# Mutating a minibinder against a bacterial helix-hairpin-helix protein

The starting design was an 87-residue minibinder against a bacterial helix-hairpin-helix DNA-binding motif class 1 domain-containing protein. The structures and binding effects described here, however believable, were computed and not measured.

Target sequence: MVLSSFAAEEAAKAAPEKAALSGKINVNSATVEQLEMLPRIGTKTAQSIIEYRTQNGPFKRVEDLTNVKGIGEKTLEELKSYIILDGNTTLKRE

Starting design: QFYNMFKSLGLEEETLKELLEAEKDLPPPAMYAIADMIQGVKKGIFKNPKKFLKQFKDEEALETFQRLLKKVSPEGYEIFEREVLNQ

The two are predicted to dock like this:
Amino acid sequence: MVLSSFAAEEAAKAAPEKAALSGKINVNSATVEQLEMLPRIGTKTAQSIIEYRTQNGPFKRVEDLTNVKGIGEKTLEELKSYIILDGNTTLKRE
Amino acid sequence: QFYNMFKSLGLEEETLKELLEAEKDLPPPAMYAIADMIQGVKKGIFKNPKKFLKQFKDEEALETFQRLLKKVSPEGYEIFEREVLNQ
């Protein structure tokens, strides 16, 4: 066994992401990798955010995220508490 | 905003400086397109080539964009050339 039974059990518990997600993400300067940290946001939707930003310039309102394919009102409600439009991204998993 | 984004993408300080200097003359979509190509986001970038080109204030700004894009992402420049310039 590579790990002791205690260490193996704790590693298994931590492997699936139960997101203790904290901090804020600036969607106007975030990278794909940072965007993928958001709940319900996979690679395809993160890329859609990036594409929207390139086509239309920076988001001026958080609500404008619903213009991105893959982000509806339900998804936006889950994301709102993490989103800023100006300032530094501090988003991280614990 | 662009400084922190490009820095998080691992650009050298000299290239960061060039991009930030160019920011004064480049439209935000051009800056985002450069960042997209660095990140490997290459599809859907130039959905409306004429709209993208129209945003440049003059030919010098467009030439600056092309030079910088080619420097940081030769493949990105090939995509731009194919999808926008050869339209």
């Amino acid at each position: 066994m590579v790990l002791s039974s205690f260490a193996a059990e704790e590693a298994a518990k931590a492997a699936p992401e139960k997101a203790a997600l904290s901090g804020k993400i600036n969607v106007n300067s975030a990278t794909v990798e940072q965007l993928e940290m958001l709940p319900r946001i996979g690679t395809k939707t993160a890329q859609s955010i990036i594409e929207y930003r390139t086509q239309n310039g920076p988001f001026k309102r958080v609500e404008d995220l619903t213009n991105v394919k893959g982000i509806g009102e339900k998804t936006l409600e889950e994301l709102k508490s993490y989103i800023i439009l100006d300032g530094n991204t501090t988003l991280k998993r614990e | 905003q662009f400084y922190n984004m490009f820095k998080s993408l691992g650009l050298e300080e000299e290239t960061l400086k060039e991009l930030l200097e160019a920011e004064k003359d480049l439209p935000p979509p051009a800056m985002y397109a450069i960042a997209d190509m660095i990140q490997g986001v290459k599809k859907g970038i130039f959905k409306n080539p004429k709209k993208f080109l129209k945003q440049f204030k003059d030919e010098e700004a467009l030439e600056t964009f092309q030079r910088l894009l080619k420097k940081v992402s030769p493949e990105g420049y090939e995509i731009f050339e194919r999808e926008v310039l050869n339209q």

The binder's helix 3 supplied the middle of the interface. Tyr32 hydrogen-bonded to the backbone of target Asn28 and lay against target Asn28, Arg53, Thr54, Gly57 and Pro58. Asp36 touched target Ile50 and hydrogen-bonded to target Thr54, while Gln39 met target Thr31 and bonded to the backbone of target Val32.

At the binder's N-terminus, Gln1 and Asn4 made hydrogen bonds to the target loop carrying Leu85, Asp86 and Asn88, and Met5 and Leu9 of helix 1 rested on target Ser29 and Thr31, respectively. In the binder loop after helix 3, Val41 leaned on target Ile50, while Gly44, Ile45 and Lys47 gathered around target Gln55.

Each step mutated the incumbent, the best design so far, and was judged against it. Residues belong to the binder unless marked as the target's.

1. Lysine in place of Ile45 sharply reduced predicted binding. The isoleucine had hydrogen-bonded to target Gln55 through its backbone, and the mutant could not be placed reliably on the target. Lysine has the same backbone atoms, so the branched, hydrophobic side chain may have been holding the loop in shape.

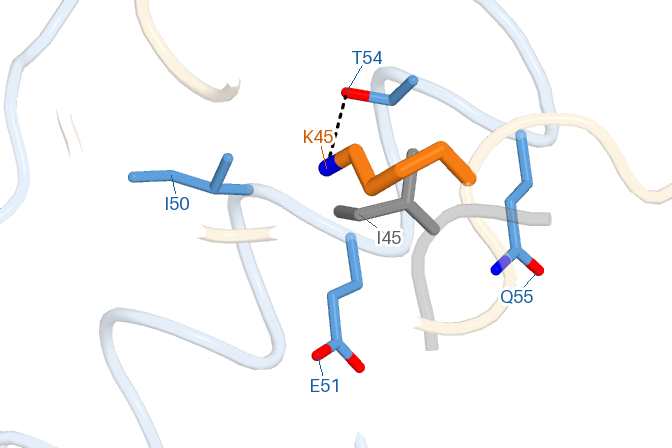
Lysine in place of Ile45 near target Ile50, Glu51, Thr54 and Gln55, with the old side chain gray, the new one orange and target residues blue. In every panel, a dashed line is a polar contact in that particular model; the text goes by what most predictions agree on, which may be fewer bonds.

2. With leucine in place of Lys47, computed binding went far down. The lysine had lain against target Gln55, and no dependable complex emerged without it. A long, flexible side chain with a charged tip probably suited this polar neighbor better than a branched hydrocarbon did.

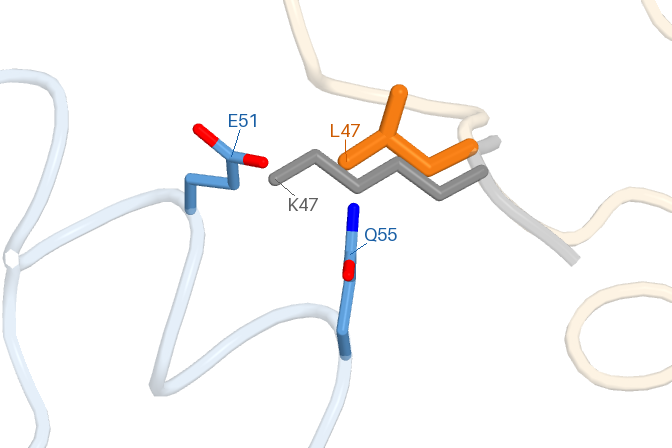
Leucine in place of Lys47, with target Glu51 and Gln55.

3. Serine in place of Asn48 ranked worse. The asparagine had only grazed target Gln55, and serine kept no lasting contact with the target. The backbone hydrogen bond from Ile45 to target Gln55 also disappeared, suggesting that a residue at the fringe can help position its neighbors.

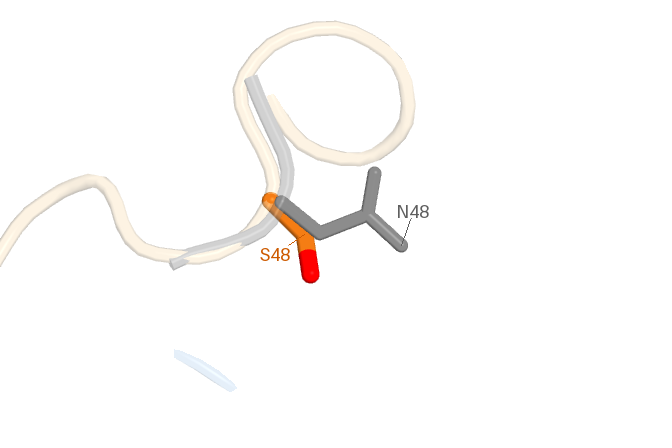
Serine in place of Asn48, with no target residue near enough to draw.

4. Glutamate in place of Asp36, together with glutamine in place of Val41, was predicted to impair binding severely. Both original residues had touched target Ile50, and Asp36 had bonded to target Thr54. The mutant found no convincing fit. Longer side chains may have crowded the target helix, though the two effects could not be separated.

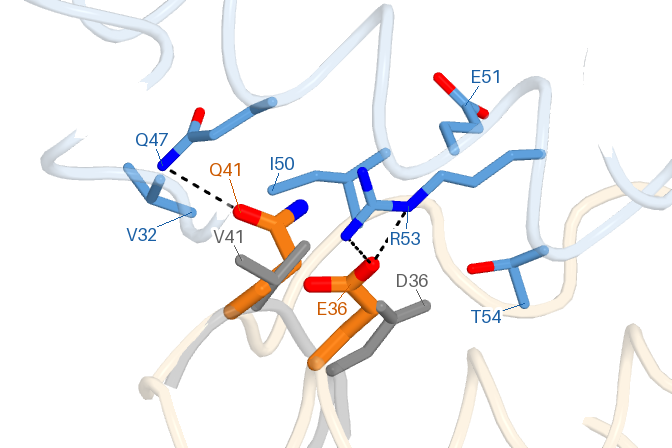
Glutamate in place of Asp36 and glutamine in place of Val41, with target residues including Gln47, Ile50 and Thr54.

5. Glutamate in place of Lys43 improved predicted binding, and this design became the incumbent. Either side chain only brushed target Glu51, but elsewhere Val41 gained contact with target Gln47, and Lys51 hydrogen-bonded to the backbone of target Gln55. Simple charge pairing with target Glu51 would have favored lysine, so the benefit was probably indirect, perhaps a shift in the loop.

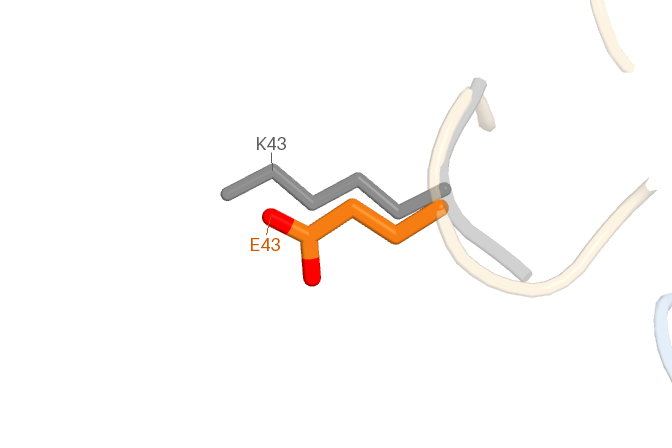
Glutamate in place of Lys43, with no target residue close enough to show.

6. Asparagine in place of Pro29 had a strongly negative predicted effect. The proline had made only glancing contact with target Thr54, yet the mutant's position on the target was uncertain. Proline restricts the backbone, and it may have steadied the start of helix 3.

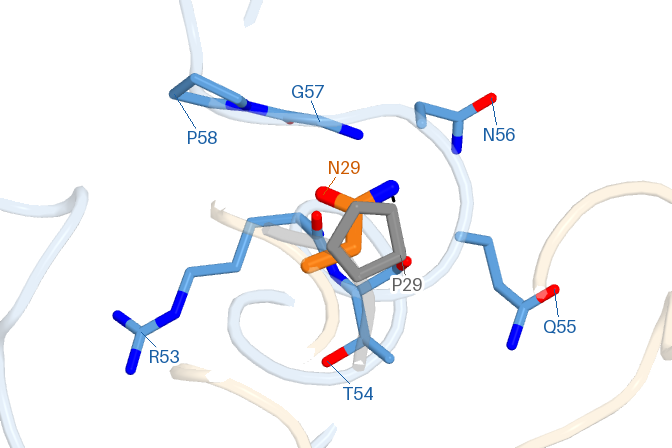
Asparagine in place of Pro29, beside the target stretch from Arg53 to Pro58.

7. Threonine in place of both Gln1 and Tyr32 ranked far worse. In the incumbent, Gln1 had hydrogen-bonded to target Asn26, while Tyr32 had reached from target Asn28 to the patch around target Pro58. No trustworthy arrangement remained. Threonine is too short to cover the same surface as tyrosine, a likely cause, although the Gln1 mutation may also have contributed.

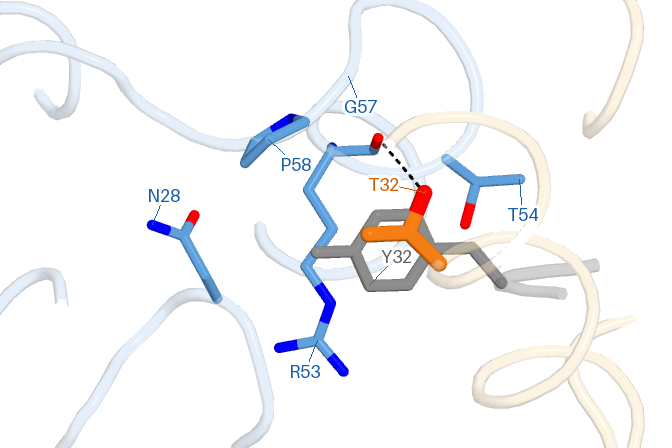
Threonine in place of Tyr32, with target Asn28, Arg53, Thr54, Gly57 and Pro58.

8. With histidine in place of Gly44, computed binding went down. Histidine kept the backbone hydrogen bond to target Gln55 and added contact with target Glu51, while Val41 parted from target Gln47. Fitting in the ring may have cost the loop more than the new contact returned.

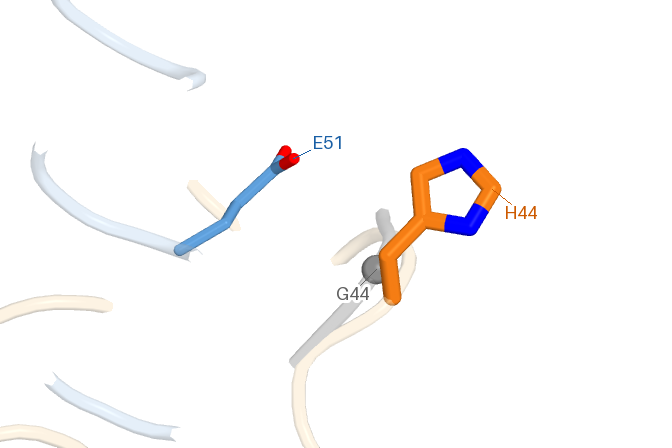
Histidine in place of Gly44, with target Glu51.

9. Arginine in place of Glu43 greatly reduced predicted binding. Like glutamate, it scarcely reached target Glu51, and the contact between Val41 and target Gln47 was lost. Glutamate had now outranked both lysine and arginine, suggesting a preference for negative charge that the direct contacts did not explain.

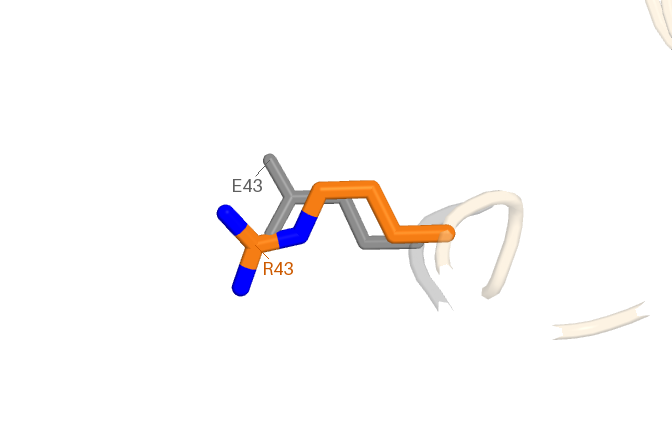
Arginine in place of Glu43, with no target residue within drawing range.

10. Leucine in place of Lys47, now tried alongside the inherited Glu43, again ranked far worse. Lysine had still been resting on target Gln55, and the mutant again lacked a well-defined binding position. The repeat strengthened the inference that leucine was a poor match for this part of the loop.

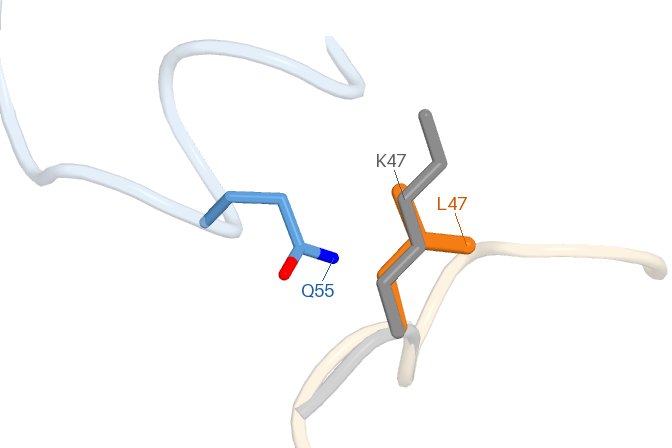
Leucine in place of Lys47 near target Gln55, with the variant laid onto the earlier design's pose.

11. Leucine in place of Met5, combined with asparagine in place of Gly44, was predicted to improve binding, and both were carried forward in the new incumbent. Leu5 kept methionine's contact with target Ser29 and also reached target Thr31. Asn44 retained the backbone bond to target Gln55 and settled against target Glu51. Meanwhile, Gln39 lost contact with target Thr31, and Val41 with target Gln47. Leucine's branched shape may have fitted the target loop better, but neither mutation was tested alone. Histidine at position 44 had made the same contacts as asparagine and ranked worse, so touching target Glu51 was not a sufficient explanation.

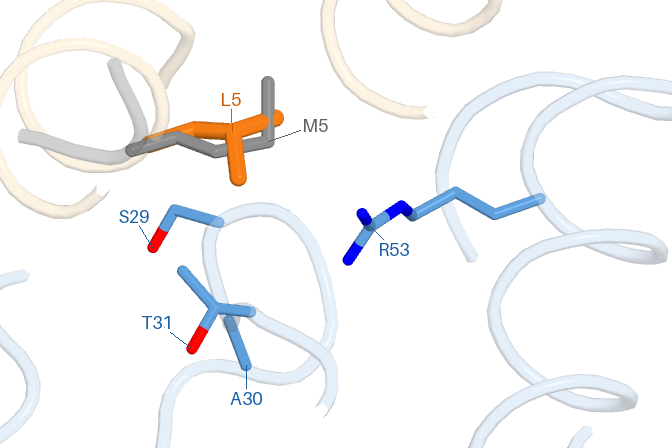
Leucine in place of Met5, with target Ser29, Ala30, Thr31 and Arg53.

12. Leucine in place of Tyr32 and isoleucine in place of Lys51 sent computed binding steeply down, leaving no credible docked structure. Lys51, in helix 4, had by then only skimmed target Gln55, whereas Tyr32 had been broadly engaged. Losing the flat ring and the bond to the backbone of target Asn28 was the likelier cause, though it was not isolated.

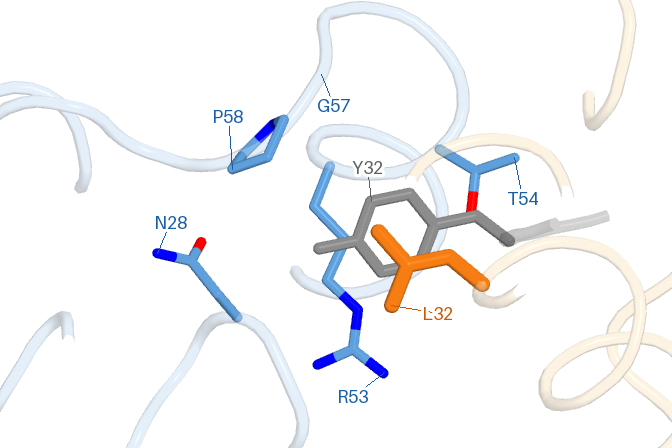
Leucine in place of Tyr32, with target Asn28, Arg53, Thr54, Gly57 and Pro58.

13. Asparagine in place of Pro29, retried on the new incumbent, ranked far worse. Where proline had hardly met target Thr54, asparagine pressed against it and hydrogen-bonded to the backbones of target Thr54 and Gln55. Gln39 also regained target Thr31. The added contacts did not explain the result, and both attempts were consistent with proline mattering for backbone shape.

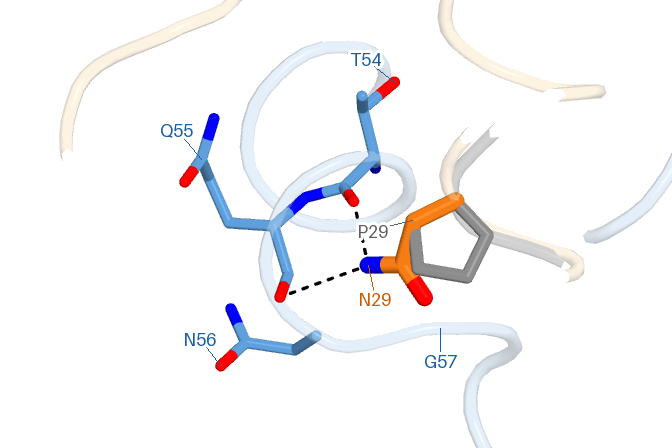
Asparagine in place of Pro29, with target Thr54, Gln55, Asn56 and Gly57.

14. For tyrosine in place of Leu9, the predicted effect was strongly negative. Leucine had sat against target Thr31, which the tyrosine only just reached. The larger, rigid ring apparently could not adopt the close fit of a compact aliphatic side chain.

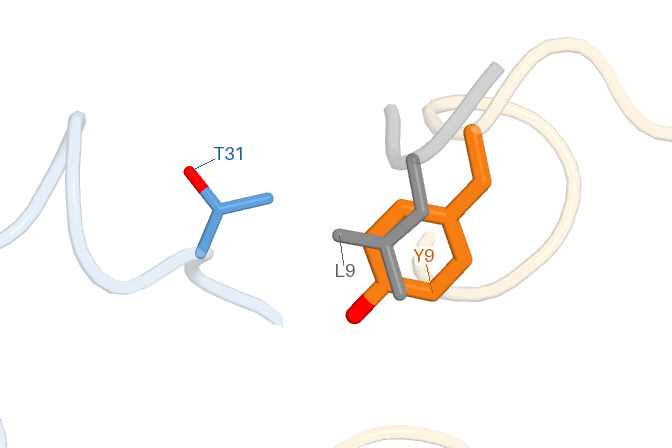
Tyrosine in place of Leu9, with target Thr31.

15. Methionine in place of Leu9, paired with glutamate in place of Asp36, left predicted binding much reduced. Leu9 had contacted target Thr31 and Asp36 had bonded to target Thr54, but the mutant could not be docked with confidence. Both mutations preserved chemical character while adding reach and flexibility, so exact geometry probably mattered at one or both sites.

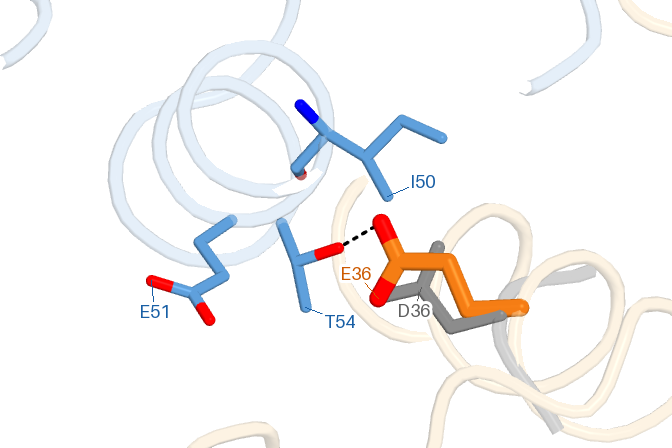
Glutamate in place of Asp36, with target Ile50, Glu51 and Thr54.

16. Leucine in place of Gln1 and asparagine in place of Tyr32 were predicted to impair binding heavily. No reliable complex was obtained. Gln1 had hydrogen-bonded to target Asn26, Asp86 and the backbone of target Leu85, and a leucine side chain cannot form such bonds. Asparagine, in turn, lacks the ring that had covered target Gly57 and Pro58. Either loss might have been enough.

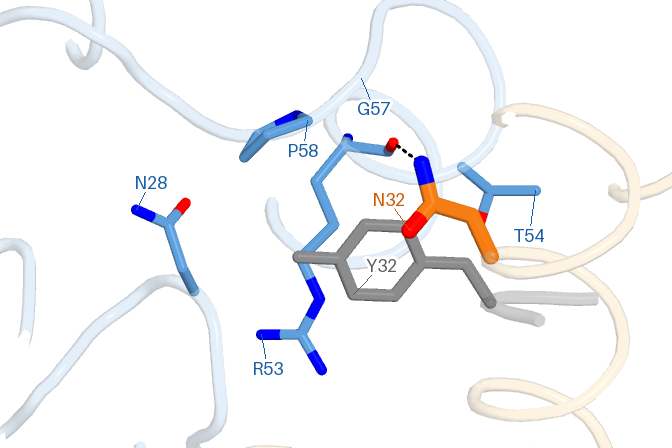
Asparagine in place of Tyr32, with target Asn28, Arg53, Thr54, Gly57 and Pro58.

17. With leucine in place of Gln39 and asparagine in place of Lys47, the design ranked far worse and had no clear placement. Gln39 had touched target Val32 and bonded to its backbone, and Lys47 had lain along target Gln55. The missing amide at position 39, the shorter reach at position 47, or both could have been responsible.

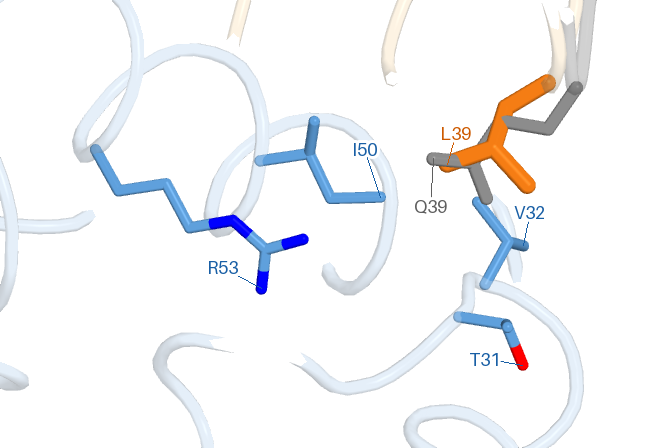
Leucine in place of Gln39, with target Thr31, Val32, Ile50 and Arg53.

18. Aspartate in place of Leu9 brought computed binding down sharply. Unlike leucine on target Thr31, aspartate held no steady contact, and Asn4 also lost its hydrogen bond to target Asn88. A short, charged group favors water over a packed surface, and it may have loosened the seating of helix 1.

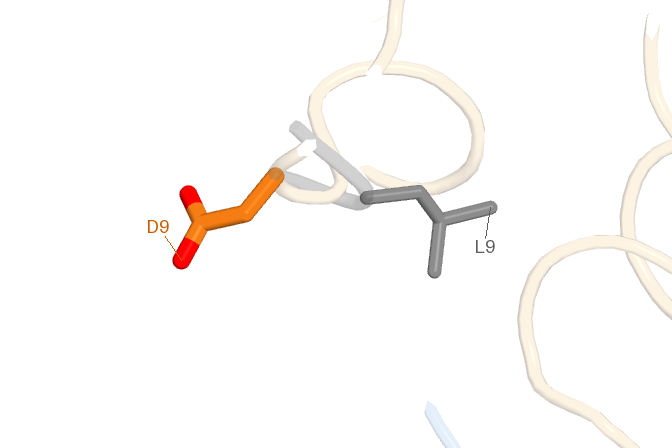
Aspartate in place of Leu9, with the old binder laid onto the new pose and no target residue near enough to draw.

19. Histidine in place of Ser8, along with valine in place of Asp36, had a large negative predicted effect. Ser8 had only skirted target Thr31 and Gln34, while Asp36 had bonded to target Thr54. How the mutant would sit was unresolved. Valine's side chain cannot hydrogen-bond and histidine adds bulk at the rim, so either could have interfered.

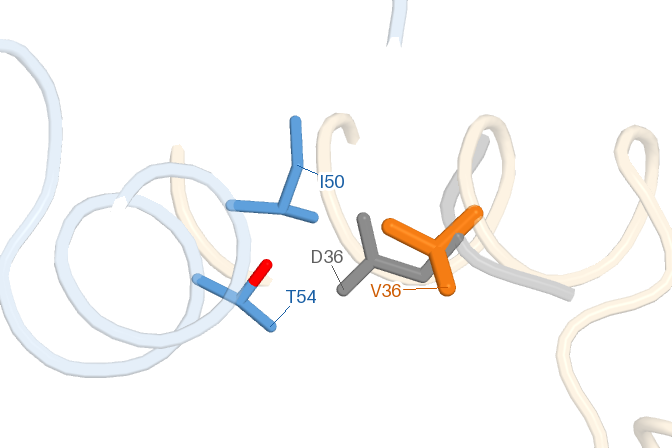
Valine in place of Asp36, with target Ile50 and Thr54.

The best design overall was the incumbent from step 11, with leucine in place of Met5, glutamate in place of Lys43 and asparagine in place of Gly44. It ranked far better than the starting design, and its interface was predicted with confidence.

Final design: QFYNLFKSLGLEEETLKELLEAEKDLPPPAMYAIADMIQGVKENIFKNPKKFLKQFKDEEALETFQRLLKKVSPEGYEIFEREVLNQ

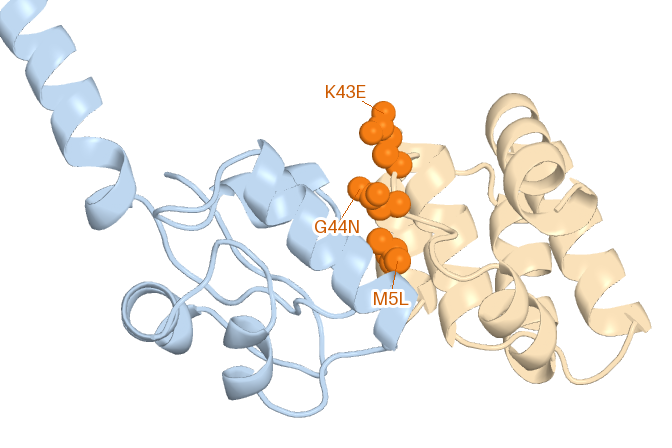
The whole final complex, with the target pale blue, the binder pale orange and the side chains that differ from the start as orange spheres.

For this target, the predictions favored a binder centered on helix 3, with a tyrosine at position 32 to bond to the backbone of target Asn28 and cover target Arg53, Thr54, Gly57 and Pro58. Around it, Pro28 met target Pro58, a short aspartate at 36 bonded to target Thr54, and a glutamine at 39 reached the backbone of target Val32. Every replacement at 32, 36 or 39 ranked far worse, although each came with a second mutation.

At the N-terminal end, the favored design had polar amides at positions 1 and 4 for the target's Leu85 to Asn88 loop, and leucines at 5 and 9 for the patch at target Ser29 and Thr31. In the loop after helix 3, it had valine at 41 against target Ile50, glutamate at 43, and Asn44, Ile45 and Lys47 around target Gln55. Leu5 and Asn44 were supported only as a pair.

The predictions argued against tyrosine or aspartate at 9, positive charge at 43, histidine at 44, lysine at 45 and leucine at 47. They also favored keeping Pro29 and Asn48, which made little contact themselves but may have shaped the backbone that presented their neighbors to the target.